# Shaping a minibinder for a DUF551 protein

The binder covers a patch of strands and loops on a DUF551 domain-containing protein from Eikenella. The patch includes an exposed strand edge, aromatic side chains and clusters of acidic residues.

The target sequence, which may be one domain of the protein: MTPERIEQERESFEAWISNPAPPVPIDPCQKQKDGRYAYDHIEFAWRAWQARATQSEWISVEDRPPEKEGYYLTCAIGCAVRNCQFDGTYFSYQQYDEEEWEFVEVIWFPDYWLSIPLPPTTNPAA

The starting 63-residue minibinder: QSWKRRRLEALVRRANGSLEDFRESKEPGRPIFRAERRRGDRTRRVYFNLSPEQAAEVLALLQ

In silico complex, binder last:
Amino acid sequence: MTPERIEQERESFEAWISNPAPPVPIDPCQKQKDGRYAYDHIEFAWRAWQARATQSEWISVEDRPPEKEGYYLTCAIGCAVRNCQFDGTYFSYQQYDEEEWEFVEVIWFPDYWLSIPLPPTTNPAA
Amino acid sequence: QSWKRRRLEALVRRANGSLEDFRESKEPGRPIFRAERRRGDRTRRVYFNLSPEQAAEVLALLQ
Repeated sequence: MTPERIEQERESFEAWISNPAPPVPIDPCQKQKDGRYAYDHIEFAWRAWQARATQSEWISVEDRPPEKEGYYLTCAIGCAVRNCQFDGTYFSYQQYDEEEWEFVEVIWFPDYWLSIPLPPTTNPAA
Repeated sequence: QSWKRRRLEALVRRANGSLEDFRESKEPGRPIFRAERRRGDRTRRVYFNLSPEQAAEVLALLQ
């Protein structure tokens, strides 16, 4: 993330963590001299917030297409977000054609793509 | 623009001018084209959801 994006995310995070106000008169956004939040649970929440915001950062296809084949969220101006397969060359999605009574592969050329988070699993480390 | 343009040109060349403009997509102003490609003993249909700009480029290249 850019420094500007980080500060935008910080504003959103601080608004979220401060509402509702804590039952004790503390400032949850109080910071140490090094810029870290004074309370460990707030600092850990901020790190998790940033990690999630980074995962949600859309990438321009013009800057770089995905490096690997797989499934990605894709979008274009004026279009709904689509989950697409990337085969190394093209993005495509499946659509049911009611006239032909079959699923067809539809290639399209999105402006942005986003990696899909892996689902929770029973074996993340092995 | 250049990544999309190159991929679109490659797609049109692979279709060898056989693209059909015959269906509307679910998004306004985005036509769906169809190409049939023969690979060995199989014929496959591939559909393309194109922006208005991409559709204009495809139609120009098919002239």

Structures and outcomes alike are computed rather than measured, with each change judged by how favorable the predicted interface looks. Every step makes several replacements in the parent, the best design so far. Residues named here with numbers above 60 belong to the target, and the rest to the binder.

At the start, the binder's first helix lies against Tyr90 and Phe109, its second strand pairs with the target's backbone at Ile107, and a loop reaches Cys79, Arg82, Asp97 and Glu99.

## The paired strand and its neighbors

Step 1 makes Lys4Arg + Arg44Glu + Tyr47Gln, and predicted affinity is about unchanged. In the first helix, Arg4 preserves lysine's contact with Phe109 and its salt bridge to Asp111. In the second strand, position 44 has no steady target contact with either charge. Gln47 gives up tyrosine's contact with Val106 but retains Val104 and the backbone hydrogen bond to Ile107, which needs no particular side chain.

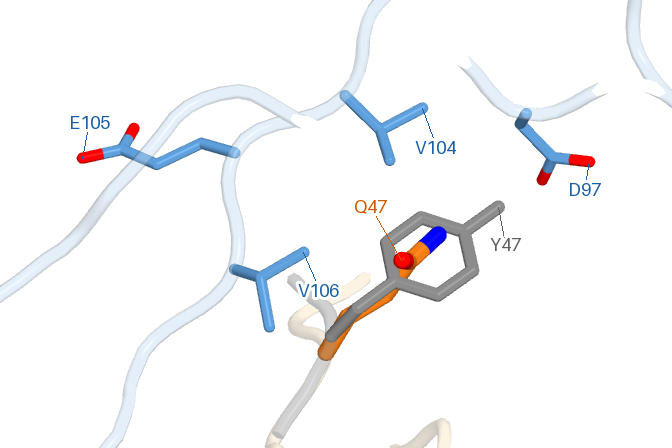
Tyr47Gln near Asp97, Val104, Glu105 and Val106, with the old side chain gray, the new one orange and target residues blue. The close-ups each come from a single predicted structure, whose polar contacts are dashed; the description keeps to bonds found in a majority of the models.

With Arg14Glu + Tyr47Gln in step 2, predicted affinity holds level. Position 14, in the first helix, only grazes Tyr90 before and after. Gln47 this time retains both valines and adds hydrogen bonds to Asp97 and the Glu105 backbone, while Arg7 loses its backbone bond to Tyr90. The starting design remains the parent.

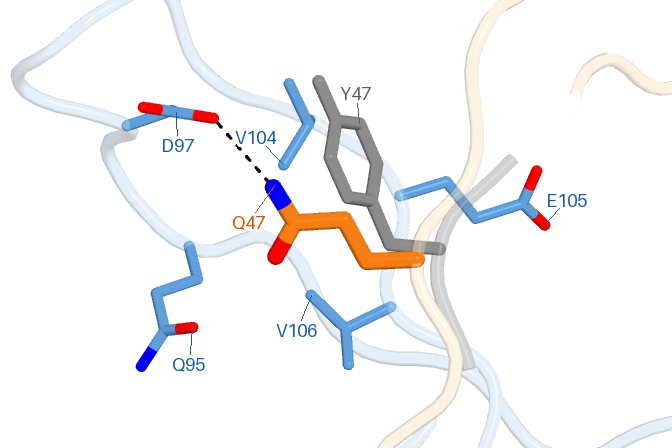
Tyr47Gln with target Gln95, Asp97, Val104, Glu105 and Val106.

Step 3, Tyr47Lys + Asn49Trp, decreases predicted affinity. The variant cannot be placed reliably, so its contacts are unknown. In the parent, both positions pair with Ile107, and Asn49 also hydrogen-bonds to Tyr93 and rests against Trp108. A bulky tryptophan may not fit that polar niche, though the lysine could also be responsible.

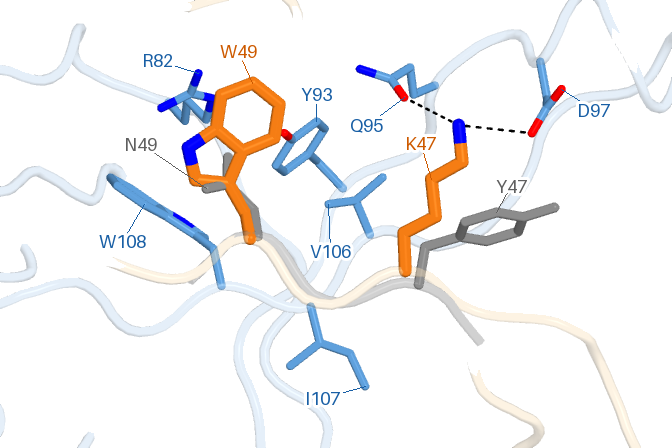
Tyr47Lys + Asn49Trp amid target Arg82, Tyr93, Gln95, Asp97, Val106, Ile107 and Trp108.

Step 4 tries Lys4Glu + Tyr47Phe + Leu50Ile, and predicted affinity decreases, again without a dependable pose. Glu4 puts a negative charge where lysine paired with Asp111, making repulsion a plausible cause. But Phe47 also removes a hydroxyl, and Ile50 reshapes a loop residue that touched Phe109.

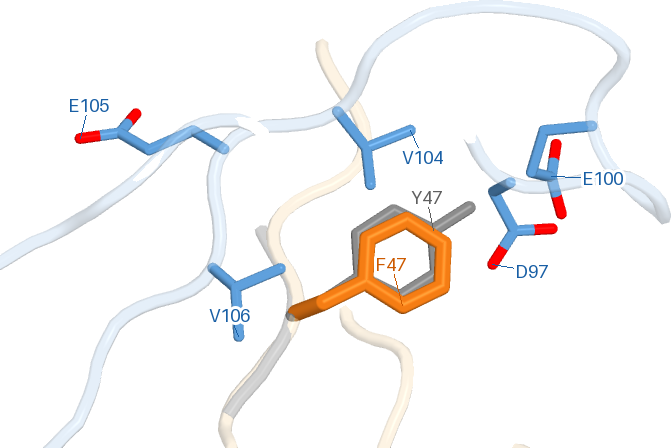
Tyr47Phe with target Asp97, Glu100, Val104, Glu105 and Val106.

Phe48Tyr + Asn49Gln, in step 5, leaves predicted affinity much the same, and the parent stays. Tyr48 lies against Ile107 as phenylalanine did. Gln49 retains the bonds to Tyr93 and Ile107, trading the Trp108 contact for a hydrogen bond to Arg82. This strand position appears to accept either amide.

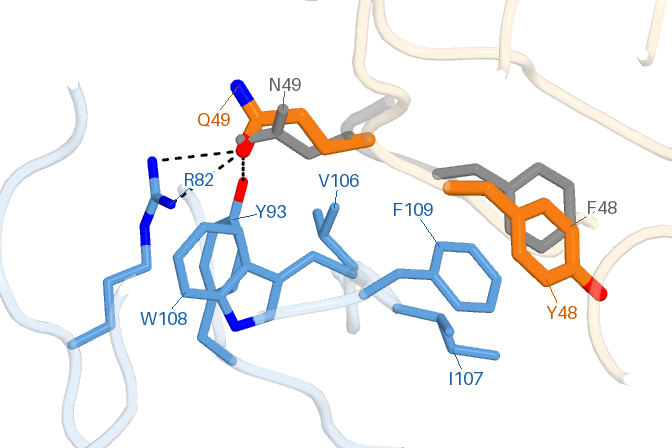
Asn49Gln and Phe48Tyr beside target Arg82, Tyr93, Val106, Ile107, Trp108 and Phe109.

## The loop facing Cys79 and Arg82

Step 6 introduces Arg30Glu + Gln54Arg. Predicted affinity decreases, and the binder's placement becomes uncertain. In the parent, loop residue Arg30 leans on Cys79, while Gln54 in the second helix only brushes Phe109. Arg30's closer involvement makes it the likelier source of the loss, although neither change is tested alone.

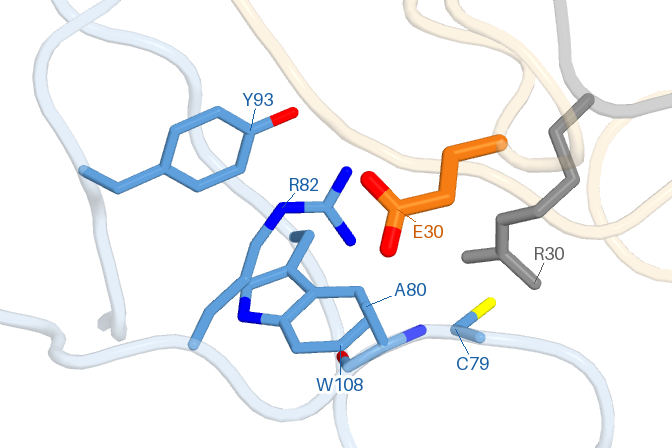
Arg30Glu near target Cys79, Ala80, Arg82, Tyr93 and Trp108, with the variant laid onto the parent's pose.

Step 7 pairs Arg7Asn + Glu27Asp, and predicted affinity increases. In the first helix, Asn7 lets go of Phe109 but still touches Tyr90 and bonds to it through the backbone. In the loop, Asp27 retains the Cys79 contact and Arg82 salt bridge and adds a hydrogen bond to the Ala80 backbone. Lys4 also gains a bond to the Pro110 backbone. The shorter side chains may seat the binder more snugly, and both carry forward in the new parent.

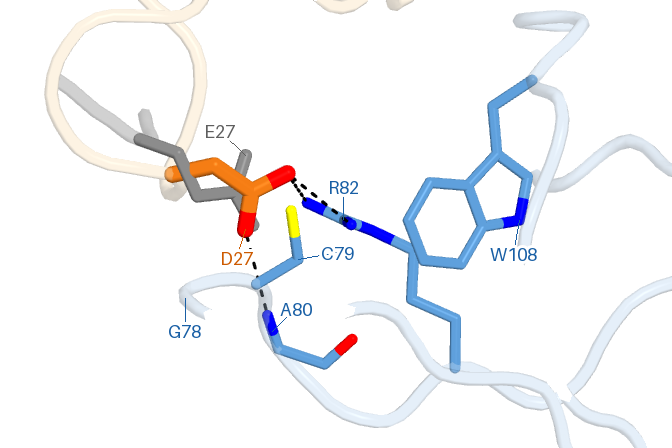
Glu27Asp with target Gly78, Cys79, Ala80, Arg82 and Trp108.

Under Leu8Trp + Asp27Phe + Phe48Ile, step 8, predicted affinity decreases. Trp8 in the first helix meets Phe109 as leucine did, while Ile48 loosens the contact with Ile107. Phe27 lies against Cys79, Ala80 and Arg82 but can form neither aspartate's salt bridge nor its hydrogen bond. Arg23 also loses its bridge to Glu99. Nonpolar contact seems a poor substitute for these charge pairs.

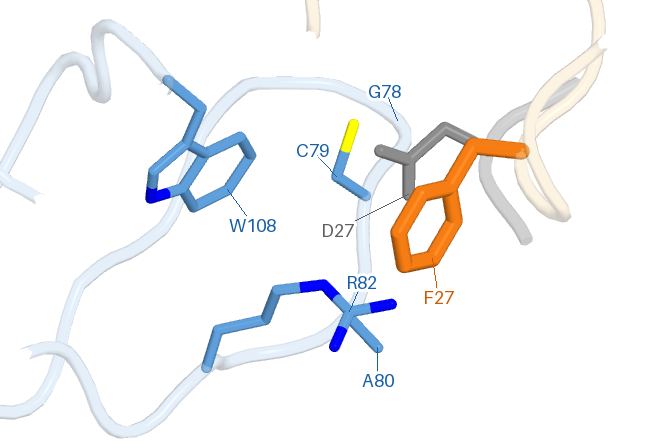
Asp27Phe with target Gly78, Cys79, Ala80, Arg82 and Trp108.

Step 9 makes Asp27Gln + Ile32His + Asn49Lys, and predicted affinity decreases sharply. No trustworthy pose emerges. Gln27 removes the charge that paired with Arg82, and Lys49 may bring a positive charge near that same arginine. Ile32, in the first strand, had only skimmed Tyr93, Gln95 and Val106. Unfavorable electrostatics is a reasonable guess.

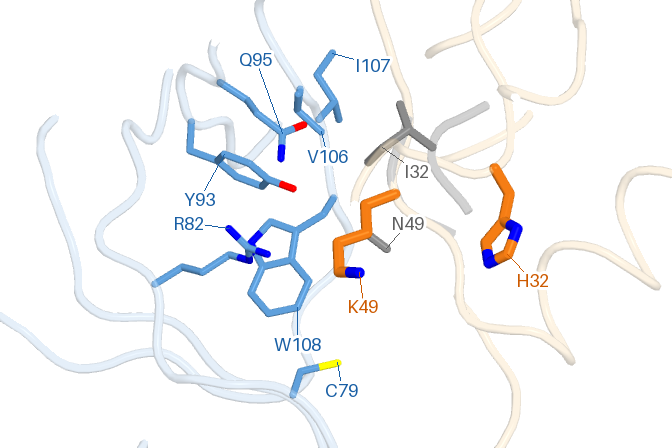
Asn49Lys and Ile32His amid target Cys79, Arg82, Tyr93, Gln95, Val106, Ile107 and Trp108.

## The first helix together with the loop

Step 10, Lys4Met + Asn7Glu + Asp27Phe, brings a decrease in predicted affinity. Met4 still touches Phe109, but without a charged amine it loses the Asp111 salt bridge and the bonds to the Phe109 and Pro110 backbone. Glu7 remains against Tyr90. Phe27 makes no steady contact, and Arg23 parts from Asp97 and Glu99. The loss of charge pairs in both helix and loop probably matters.

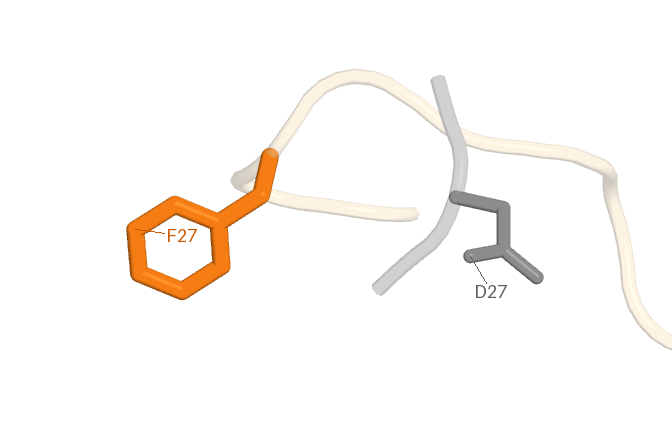
Asp27Phe, with the old binder laid onto the new pose and no target residue close enough to draw.

Step 11 tests Asn7Leu + Arg23Ile + Asp27Met. Predicted affinity decreases and the binder shifts. Leu7 trades Tyr90 for Phe109, while Ile23 and Met27 disengage from the target, and Trp3 and Lys4 lose some of their packing. Hydrophobic side chains cannot replace the loop's salt bridges to Asp97, Glu99 and Arg82, which may help hold the pose.

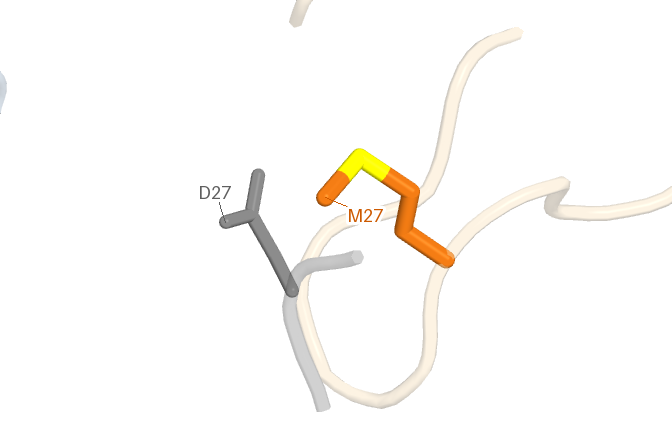
Asp27Met, with the old binder laid onto the new pose and no target residue near enough to show.

With Lys4Arg + Lys26Pro + Phe48Met in step 12, predicted affinity increases. Arg4 retains lysine's bonds to Asp111 and the target backbone, and its broad guanidinium group now also bridges to Glu62 as the residue settles against Val61. Pro26 grazes Gln95 rather than Arg82 and may stiffen the loop, while Met48 only skims Val106 and Ile107. Elsewhere, Arg34 gains a bridge to Glu99, Arg23 loses one to Asp97, and Asp27 loses its Ala80 bond. Lys4Arg also appeared in the neutral step 1, so it cannot simply take the credit. All three replacements enter the parent.

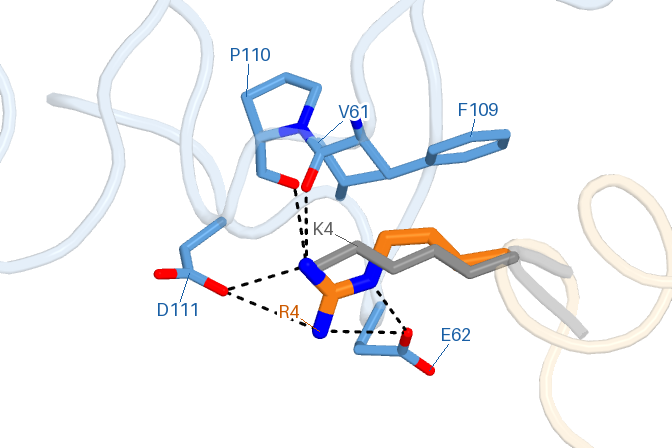
Lys4Arg with target Val61, Glu62, Phe109, Pro110 and Asp111.

Step 13 makes Trp3Leu + Asp27Tyr + Arg30Phe, and predicted affinity decreases steeply. Trp3, at the start of the helix, had nestled among Val61, Pro65, Phe86 and Thr89; the smaller leucine holds none of them. Tyr27 retains Cys79 but loses the Arg82 salt bridge, and Phe30 leaves Cys79 and Trp108. Weakening two separate regions at once may explain the size of the drop.

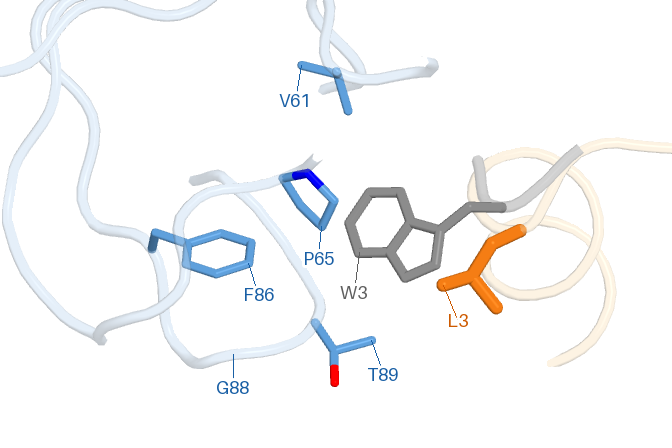
Trp3Leu with target Val61, Pro65, Phe86, Gly88 and Thr89.

For step 14, Trp3Tyr + Tyr47Gln + Glu57Leu, predicted affinity is essentially unchanged, and the parent is retained. Tyr3 covers Val61 and Pro65, though not Phe86 or Thr89, and its backbone bonds to Glu62. A smaller aromatic ring thus appears adequate. Gln47 reproduces tyrosine's contacts, including a hydrogen bond to Asp97, and position 57 in the second helix stays clear of the target.

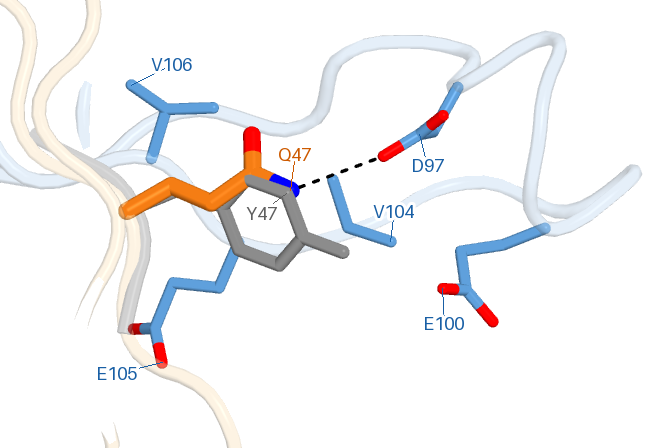
Tyr47Gln with target Asp97, Glu100, Val104, Glu105 and Val106.

## The rim of the interface and the paired strand

Step 15 combines Ala10Arg + Leu19Pro + Arg44Glu, and predicted affinity increases. In the first helix, Arg10 brushes Thr89 and Tyr90, little more than alanine did. Neither loop position 19 nor strand position 44 has a steady target contact before or after. Elsewhere, the backbones of Trp3 and Arg4 gain bonds to Glu62 and Pro26 settles against Gln95, while Arg34 loses Glu99. The replaced residues' contacts do not explain the gain, which may be indirect. This variant becomes the parent.

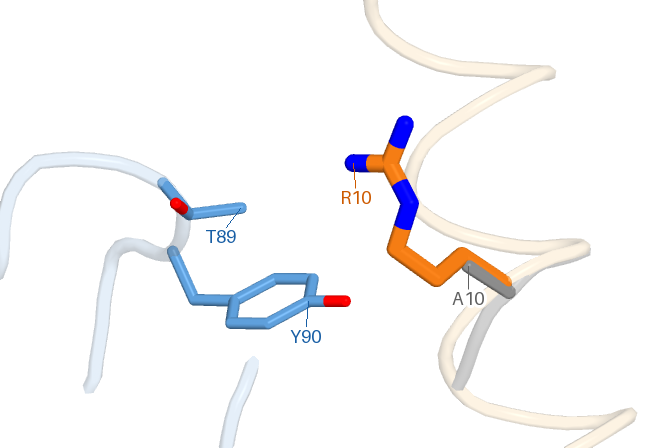
Ala10Arg beside target Thr89 and Tyr90.

Step 16, Arg30His + Val46Ile + Tyr47Gln, decreases predicted affinity. His30 touches Gly78 and Cys79 but no longer reaches Trp108. Ile46 loses valine's faint contact with Ile107, and Gln47 gives up Val104 while bonding to Asp97. New polar contacts from Asn7, Asp27 and Arg34 do not compensate. Since Gln47 was tolerated earlier, suspicion falls on the shorter residue at 30, though Ile46 is not excluded.

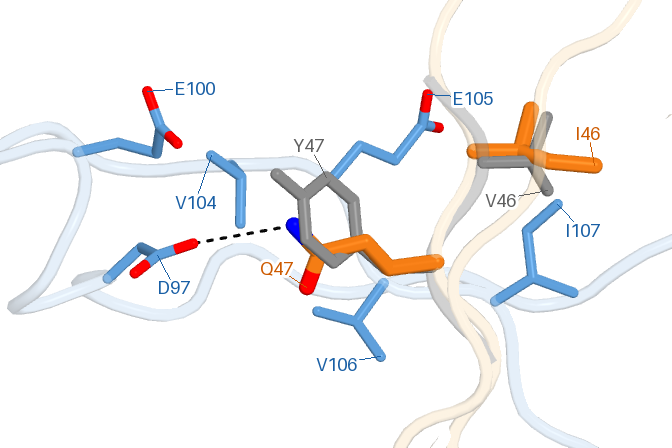
Tyr47Gln and Val46Ile with target Asp97, Glu100, Val104, Glu105, Val106 and Ile107.

## The whole interface

The best design is the one from step 15, carrying Lys4Arg + Arg7Asn + Ala10Arg + Leu19Pro + Lys26Pro + Glu27Asp + Arg44Glu + Phe48Met. Its interface is modelled with confidence, and its predicted affinity is far above the starting design's.

Its sequence: QSWRRRNLERLVRRANGSPEDFRESPDPGRPIFRAERRRGDRTERVYMNLSPEQAAEVLALLQ

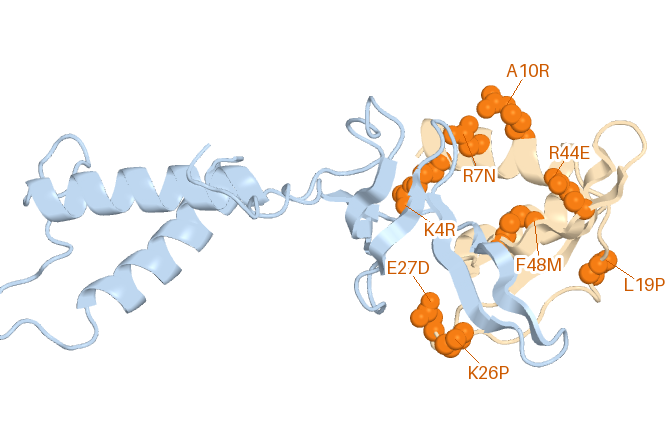
The final complex, with the target pale blue, the binder pale orange and side chains that differ from the start as orange spheres.

Along the first helix, the predictions favor an aromatic residue at 3 against the target's Val61 and Pro65, and a positive residue at 4, where arginine can bridge both Glu62 and Asp111. Asparagine suits position 7 beside Tyr90, while leucines at 8, 11 and 50 cover Phe109, Tyr90 and Ile107.

In the loop, they favor an acid at 27 facing Arg82, with Arg23 toward Asp97 and Glu99 and Arg30 against Cys79 and Trp108. Along the strand, they favor backbone pairing with Ile107, tyrosine or often glutamine at 47, and an amide at 49 for Tyr93. Arg34 and Arg45 complement Glu100.

Because replacements came in groups, the cautions are inferences. The predictions argue against removing the acid at 27, the positive charge at 4 or the arginines at 23 and 30, against trading the ring at 3 for leucine, and against tryptophan or lysine at 49.